Swapping side chains on an antibody against an EthD domain

The surface this antibody covered, on an EthD domain-containing protein from Actinomycetes, was part helix, part loop and part strand. The helical region mixed small and hydrophobic side chains with an aspartate, an asparagine and an arginine. It led into a loop of threonine and glycines, and then into a strand bearing valines and a phenylalanine.

The target sequence: MTILYGTPTDPAAFREYYMQTHVPLARKMTGLTGWNLQWTDGNPDWILVAELYAEDKAAMDAVLASPEGRAASADLDNFVTGGVVFLTGEEEQVALS

The starting antibody Fv, with its heavy and light variable domains: VH: QVQLQESGPGLVKPSETLSLTCTVSGFPVTSAPQHWVRQAPGKGLEWLGVIHRNGATNYNTPFTSRLTISVDTSKNQFSLKLSSVTAADTAVYYCARSQGIPLAHWGQGTLVTVSS VL: EIVLTQSPDFQSVTPKEKVTITCRASQSVSLFLHWYQQKPDQSPKLLIKHADELESGIPSRFSGSGSGTDFTLTINSLEAEDAATYYCQQMSKKISTFGQGTKLEIK

Predicted starting complex, target first:
Amino acid sequence: MTILYGTPTDPAAFREYYMQTHVPLARKMTGLTGWNLQWTDGNPDWILVAELYAEDKAAMDAVLASPEGRAASADLDNFVTGGVVFLTGEEEQVALS
Amino acid sequence: QVQLQESGPGLVKPSETLSLTCTVSGFPVTSAPQHWVRQAPGKGLEWLGVIHRNGATNYNTPFTSRLTISVDTSKNQFSLKLSSVTAADTAVYYCARSQGIPLAHWGQGTLVTVSS
Amino acid sequence: EIVLTQSPDFQSVTPKEKVTITCRASQSVSLFLHWYQQKPDQSPKLLIKHADELESGIPSRFSGSGSGTDFTLTINSLEAEDAATYYCQQMSKKISTFGQGTKLEIK
Repeated sequence: MTILYGTPTDPAAFREYYMQTHVPLARKMTGLTGWNLQWTDGNPDWILVAELYAEDKAAMDAVLASPEGRAASADLDNFVTGGVVFLTGEEEQVALS
Repeated sequence: QVQLQESGPGLVKPSETLSLTCTVSGFPVTSAPQHWVRQAPGKGLEWLGVIHRNGATNYNTPFTSRLTISVDTSKNQFSLKLSSVTAADTAVYYCARSQGIPLAHWGQGTLVTVSS
Repeated sequence: EIVLTQSPDFQSVTPKEKVTITCRASQSVSLFLHWYQQKPDQSPKLLIKHADELESGIPSRFSGSGSGTDFTLTINSLEAEDAATYYCQQMSKKISTFGQGTKLEIK
């Protein structure tokens, strides 16, 4: 699952809250197989791209529906001012030789 | 226990500015995002906008040029100003407070009629 | 803008029946879909948060399901007091939107 965070009015405050408060809260979720963050390089529309991985769609849905997943989702109300977009889909690896 | 109460004039003339205040009790007005929602008679709910904890605002697209939401922390209030009103702006106006994203607390609503 | 389309617009129902109301989003809202009940001349009341979490104090006959674009509100044994208009709402972007509403009346 890909999460696109819209550029907020205070990028420094967003980053501080995300790393200091949101990440510790969201790390209580179990069932993820990976979690990567990409802080964008001054993009006017998007400040952060988060990639969350689980074994399959059912596993991801279970993580998000858990008490810990719902607590993480509810916490967005505390720091998101630029909106958020959630993208799900099949990942295909391109072989690099 | 959170309580919200809308106040303001019930009648506004066309082309003038509609101005409403929401008084928040039980919690600081800056401790959660505060929203305005309206409902035209016999119609559905229409989200107008939000003022976030840090004072940032987001407005629904049709209202970006006419709508201002502001906060007065000394009175524990937030307000709505909608300029250049027409009869289409006649509605019940609700203030609401989000809690963990959804609108958990609502005011009673106040009818504002736009009429000559 | 995310458009929420509810179905049906109106339904006449008999007490004790199971009632299902749907909400379809024009693009994914993940779990950020909430349901409200509005009785005549009253403010809306939050029923279901985050697609399927029952708000405190709401009777267990209400339930929600779905994620992404397709969501349902279910009333498993309708009571006369459940006659109201029901709205879904998304809050996943800068701009929130409501569905057009579903009115339930008692036969």

Antibody residues are labelled heavy or light, and all others belong to the target. Numbering runs sequentially along each chain and follows no antibody scheme. All structures and binding outcomes here were predicted by computer, and none was measured. Each mutant was made from the best design so far, called the reference, and compared with it.

Mutant 1. The swaps were I to M at heavy position 101 and S to I at light position 92. Heavy I101, in CDR-H3, lay against A74, L76 and D77 and hydrogen-bonded to D77 through its backbone. Light S92, in CDR-L3, shared a backbone hydrogen bond with V84. Should both swaps be adopted, the prediction said, the target would be held far more tightly. The backbone bonds survived, and light I92 now packed against V84 and F86. Heavy M101 kept L76 and D77 but let go of A74, heavy G100 gained a backbone bond to D77, and light K93 eased away from V85. Covering the hydrophobic strand plausibly helped, though neither swap was tested alone. Both were carried into the new reference.

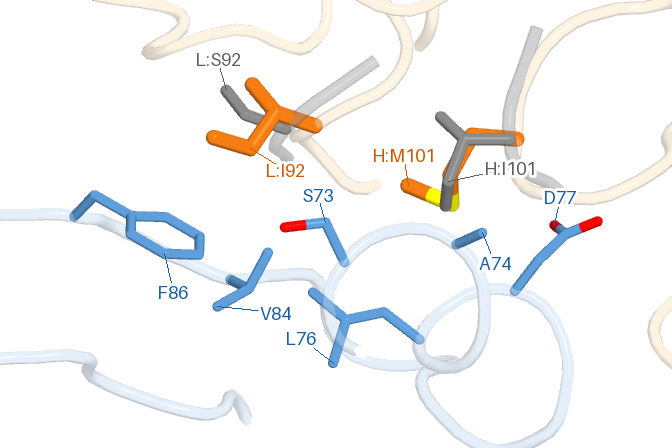
Heavy I to M at 101 and light S to I at 92, with old side chains gray, new ones orange, and target residues including L76, D77, V84 and F86 blue. Dashes in these pictures mark polar contacts in a single prediction; a bond that most other predictions lack is treated as absent in the text.

Mutant 2. The light chain took E to D at position 53, in CDR-L2, and K to Y at position 94, in CDR-L3. Light E53 had grazed R70, and light K94 had rested on G82. This mutant's predicted affinity for the target decreased sharply. No reliable bound arrangement emerged, so there were no new contacts to read. A bulky ring may have fitted poorly against the target's loop, but the shortened acid could also have been responsible.

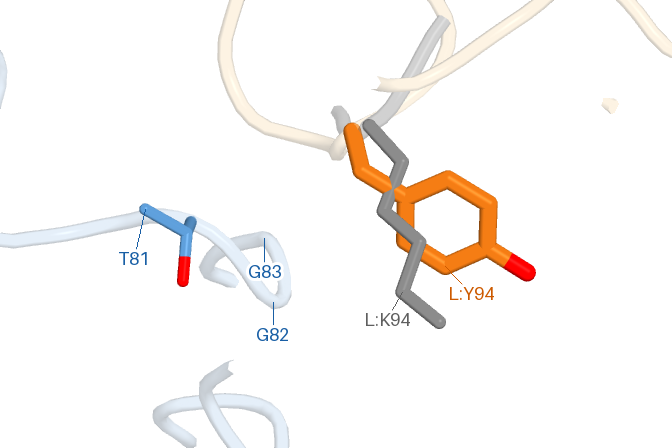
Light K to Y at 94, beside target T81, G82 and G83.

Mutant 3. R to D at heavy position 53 reversed the charge of a CDR-H2 residue that leaned on N78. The computed call: far worse. The antibody could not be placed on the target with confidence. Aspartate probably lacked the reach to meet N78, and it brought a negative charge into the neighbourhood of D77.

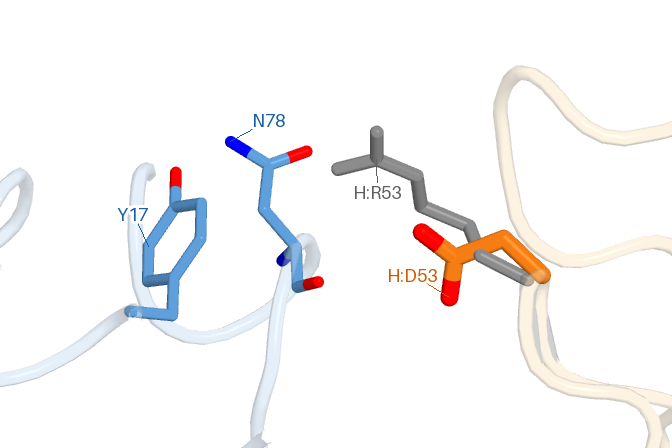
Heavy R to D at 53, laid onto the earlier design's pose, with target Y17 and N78.

Mutant 4. The heavy chain took N to L at position 58 and M to S at position 101. Heavy N58, in CDR-H2, had only brushed T81, while heavy M101 had covered L76 and D77. The thing to know about this pair is that it greatly weakened the modelled interaction. The prediction settled on no dependable complex. Serine may have been too small to cover L76, although its effect could not be separated from the leucine's.

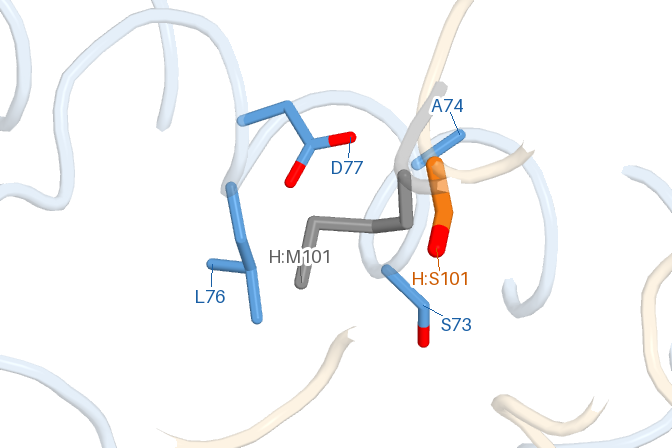
Heavy M to S at 101, with target S73, A74, L76 and D77.

Mutant 5. F to Y at light position 32 added a hydroxyl to a CDR-L1 ring that sat against S73, L76 and F86. For this swap, predicted binding to the target was lower. The tyrosine kept those contacts and even added a hydrogen bond to S73, so the contacts alone did not explain the loss. Burying a hydroxyl means stripping water from it, and perhaps the new bond did not repay that cost.

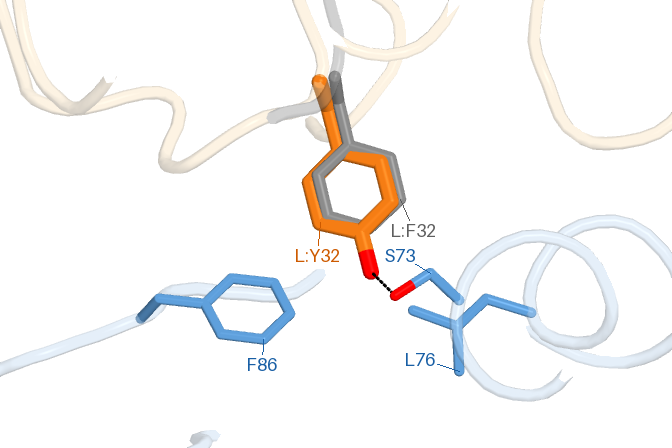
Light F to Y at 32, among target S73, L76 and F86.

Mutant 6. S to F at light position 30 enlarged a CDR-L1 residue that touched F86. With this swap adopted, the target was expected to be held more tightly. The new ring kept F86 and also reached M1 and L64, apparently covering a hydrophobic patch too broad for serine. This mutant became the reference.

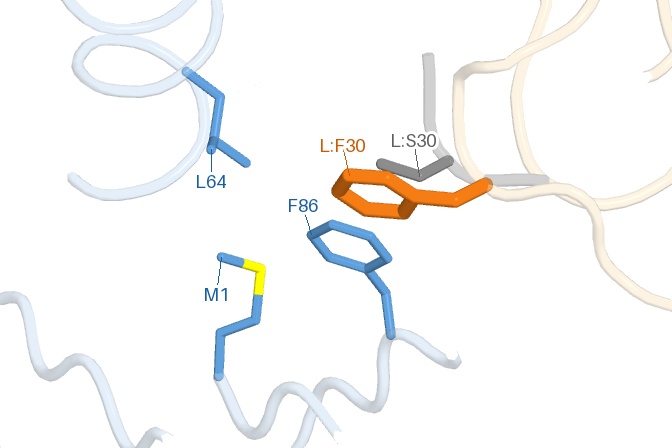
Light S to F at 30, with target M1, L64 and F86.

Mutant 7. Neighbours in CDR-H3 changed together, Q to E at heavy position 99 and G to D at heavy position 100. Heavy Q99 had skimmed D77, and the backbone of heavy G100 had hydrogen-bonded to it. The mutant's computed affinity decreased steeply. Heavy E99 still made only glancing contact, while heavy D100 met A74 and lost the backbone bond. Heavy R53 gained a hydrogen bond to N78. Crowding acids around D77 was a likely problem, as was the lost bond, but neither swap could be singled out.

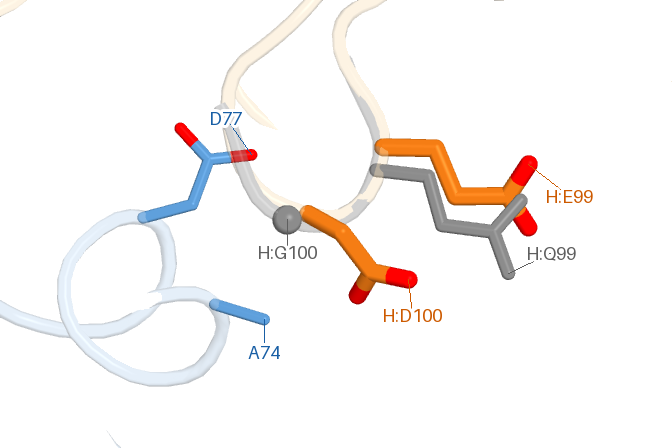
Heavy Q to E at 99 and G to D at 100, near target A74 and D77.

Mutant 8. G to R at heavy position 100 put a long, positive side chain on the residue whose backbone bonded to D77. The predicted call: far worse. No trustworthy complex was found. Since arginine's charge should complement D77, the trouble more likely lay in its bulk, or in the loss of a backbone shape that glycine adopts easily.

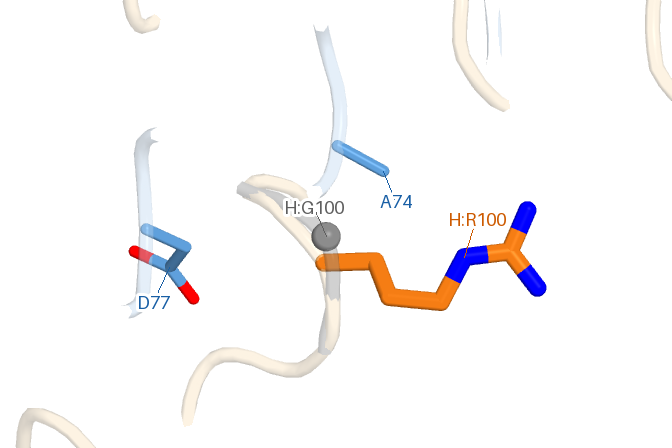
Heavy G to R at 100, near target A74 and D77.

Mutant 9. M to R at heavy position 101 placed arginine one step along, where methionine lay across L76 and D77. What mattered about this swap was that it severely weakened the predicted interaction. The antibody's placement became uncertain. The site probably needed a nonpolar partner for L76 more than a countercharge for D77.

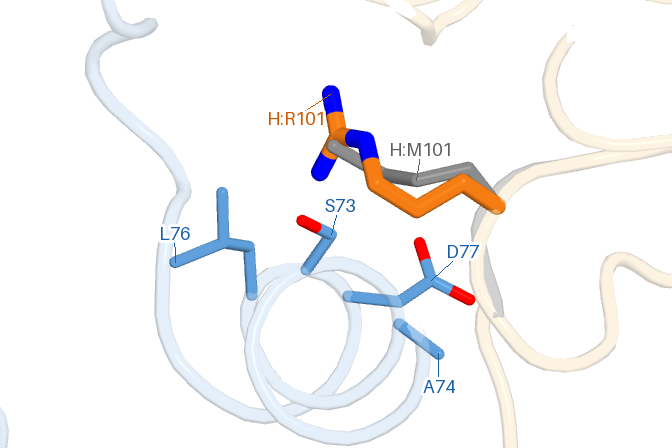
Heavy M to R at 101, with target S73, A74, L76 and D77.

Mutant 10. K to S at light position 93 shortened a CDR-L3 residue in faint contact with G83 and V85. For this swap, modelled binding was about steady. Serine just reached G83, and heavy R53 picked up a hydrogen bond to N78. The lysine seemed to contribute little, but with no clear gain the reference kept it.

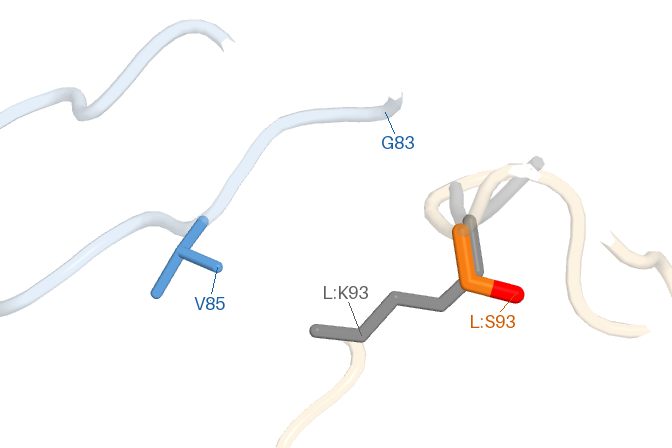
Light K to S at 93, beside target G83 and V85.

Mutant 11. The light chain took F to Y at position 30 and I to V at position 92. Light F30 had covered M1, L64 and F86, and light I92 had pressed against V84 and F86. Were these swaps adopted, the target would be held more weakly, according to the prediction. Tyrosine kept the ring's partners, and heavy R53 gained its bond to N78. Valine kept the packing and backbone bond with V84 but no longer reached F86. Either that gap or the added hydroxyl could have caused the decline.

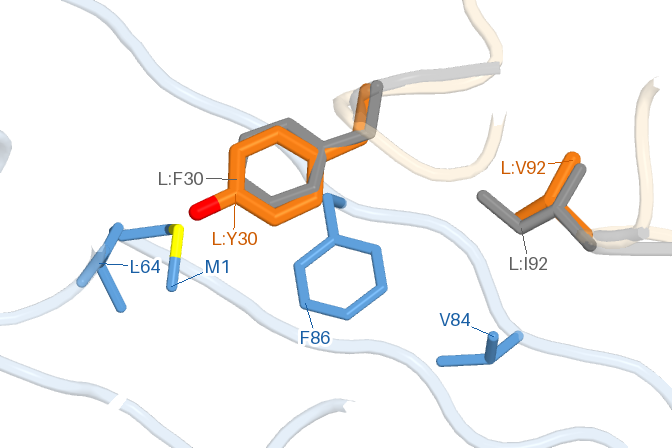
Light F to Y at 30 and I to V at 92, with target M1, L64, V84 and F86.

Mutant 12. H to Q at heavy position 52 replaced a CDR-H2 ring that rested on T81. The mutant's predicted affinity decreased by a wide margin. Glutamine still touched T81, and heavy R53 gained the bond to N78, so the contacts offered no explanation. Possibly the flat, rigid histidine supplied a fit that a flexible amide could not.

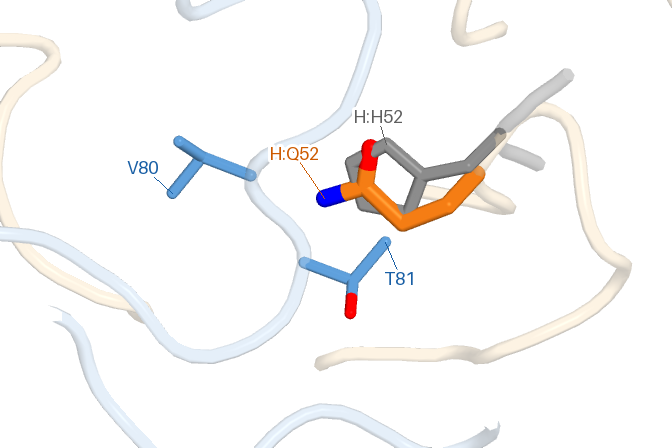
Heavy H to Q at 52, beside target V80 and T81.

Mutant 13. G to D at heavy position 100 was paired with F to Y at light position 30. The glycine had bonded to D77, and the phenylalanine had spanned M1, L64 and F86. The modelled call: worse. Heavy D100 traded the D77 bond for contact with A74, and light Y30 lost M1. Heavy N58 also lost a hydrogen bond to the backbone of T81, while heavy R53 gained one to N78. The lost contacts may have mattered, but both swaps had appeared only in pairs, which left their shares unknown.

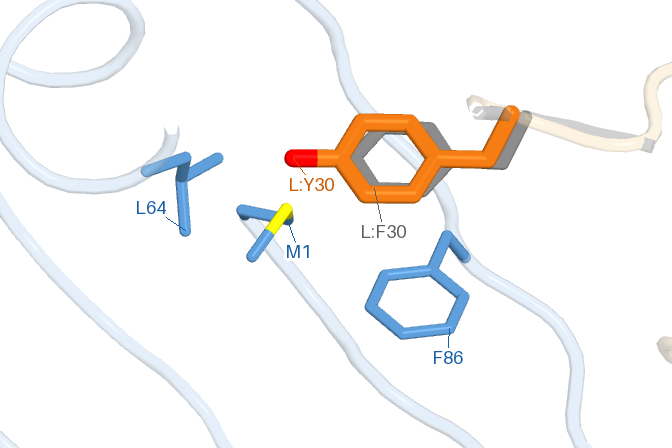
Light F to Y at 30, with target M1, L64 and F86.

Mutant 14. G to P at heavy position 100 exchanged the most flexible residue for the most constrained, at the point where the backbone bonded to D77. The thing to know here is that the computed interaction weakened greatly. No convincing bound structure resulted. Proline has no backbone NH to donate and restricts a loop's shape. Taken with the aspartate and arginine mutants, this suggested that the loop relied on glycine to bring its backbone up to D77.

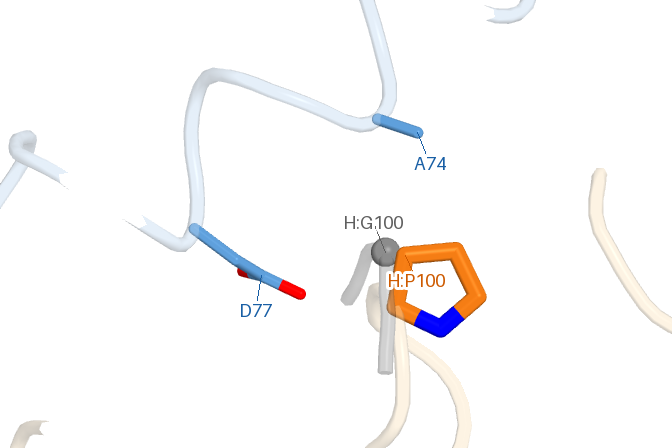
Heavy G to P at 100, near target A74 and D77.

Mutant 15. M to R at light position 91 changed a CDR-L3 residue that had no consistent contact with the target. For this swap, predicted binding was higher. Light R91 formed a salt bridge with D77. From here, unlike from heavy positions 100 and 101, arginine could apparently reach the acid without disturbing the hold of CDR-H3. This mutant became the reference.

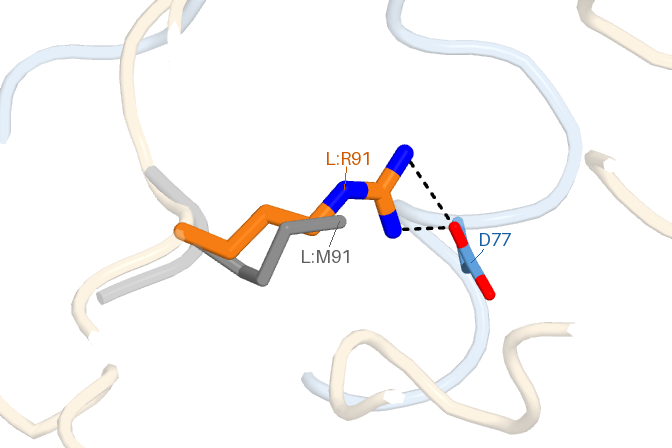
Light M to R at 91, with target D77.

Mutant 16. R to E at heavy position 53 replaced an arginine that, in this reference, both lay against N78 and hydrogen-bonded to it. Should this swap be adopted, the prediction ran, the target would be held far more weakly. Glutamate lost the bond and only grazed D77 and N78. Both acids had now fared badly here, pointing to repulsion from D77, loss of the N78 contact, or both.

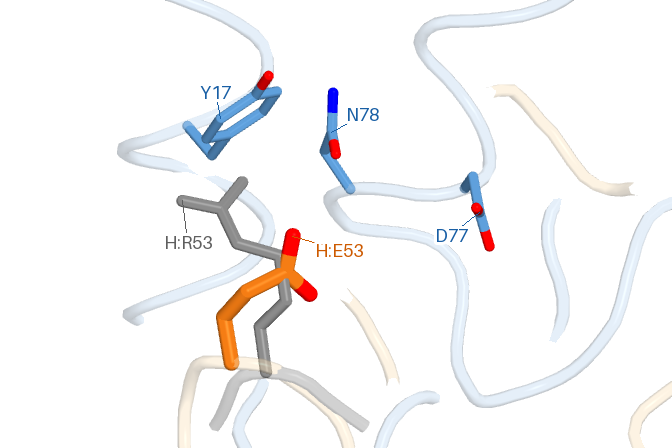
Heavy R to E at 53, with target Y17, D77 and N78.

Mutant 17. F to P at light position 30 put a compact residue where the aromatic ring met M1, L64 and F86. The mutant's modelled affinity decreased. Proline reached only F86, although light H50 gained a backbone hydrogen bond with R70. Like the original serine, proline left M1 and L64 untouched, which probably accounted for the drop.

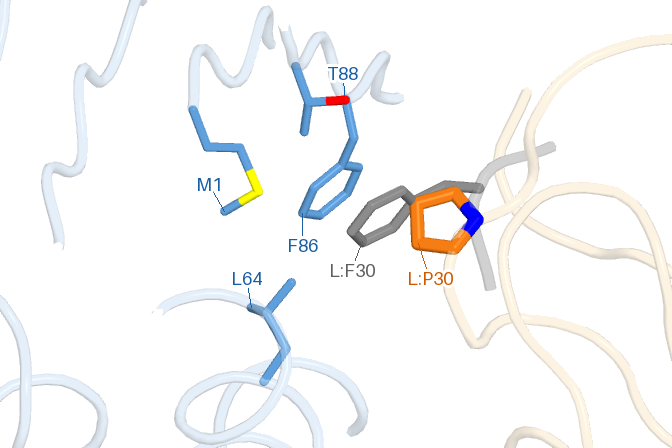
Light F to P at 30, with target M1, L64, F86 and T88.

Mutant 18. M to Y at heavy position 101 set an aromatic ring where methionine contacted L76 and D77. The computed call: worse. Tyrosine kept those contacts and the backbone bond to D77, and light H50 gained a backbone bond with R70. However, light F30 lost M1, light F32 lost L76, and light I92 stopped packing against V84. The larger ring may have nudged the light chain away from the target.

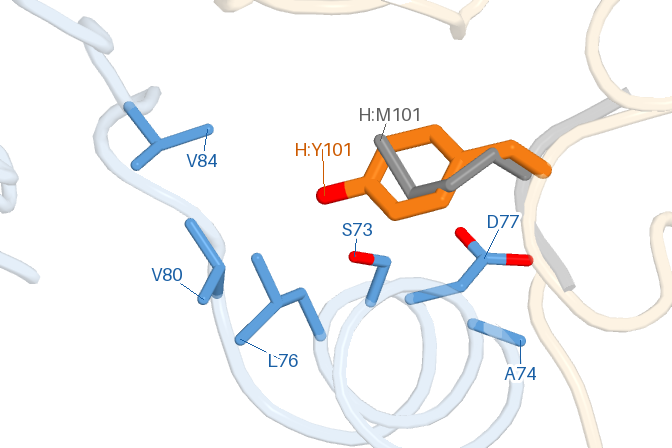
Heavy M to Y at 101, among target residues including L76, D77, V80 and V84.

The best design overall was mutant 15, which was predicted to bind far better than the start and had a confidently modelled interface. It carried I to M at heavy position 101, together with S to F at light position 30, M to R at light position 91 and S to I at light position 92.

Its sequence: VH: QVQLQESGPGLVKPSETLSLTCTVSGFPVTSAPQHWVRQAPGKGLEWLGVIHRNGATNYNTPFTSRLTISVDTSKNQFSLKLSSVTAADTAVYYCARSQGMPLAHWGQGTLVTVSS VL: EIVLTQSPDFQSVTPKEKVTITCRASQSVFLFLHWYQQKPDQSPKLLIKHADELESGIPSRFSGSGSGTDFTLTINSLEAEDAATYYCQQRIKKISTFGQGTKLEIK

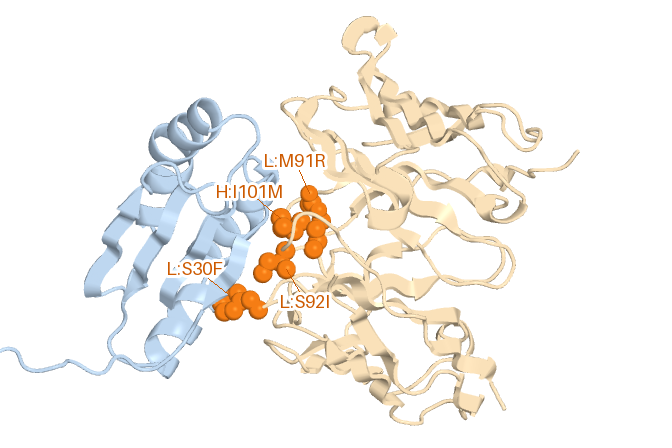
The whole final complex, with the target pale blue, the antibody pale orange and the side chains that differ from the start as orange spheres.

The predictions favored a binder built around the target's D77. Heavy P33 lay against it, heavy S98 and the backbones of heavy G100 and M101 hydrogen-bonded to it, and light R91 supplied a countercharge. They favored glycine at heavy 100 and a flexible, nonpolar side chain at heavy 101 to cover L76. In CDR-H2 they preferred histidine at heavy 52 against T81 and arginine at heavy 53 against N78.

Around the target's F86, they favored hydrophobic cover from the light chain: phenylalanine at light 30 and 32, with isoleucine at light 92 reaching both V84 and F86. Light D52 and E53 formed salt bridges with R70, though neither was tested alone, and light 93 tolerated a smaller residue.

The predictions argued against acids at heavy 53, glutamine at heavy 52, replacing the glycine at heavy 100, a charged or bulky aromatic side chain at heavy 101, a small residue at light 30 and a hydroxyl on the ring at light 32. Positive charge near D77 was favored at light 91, where it added a contact and replaced a residue that had no steady hold on the target.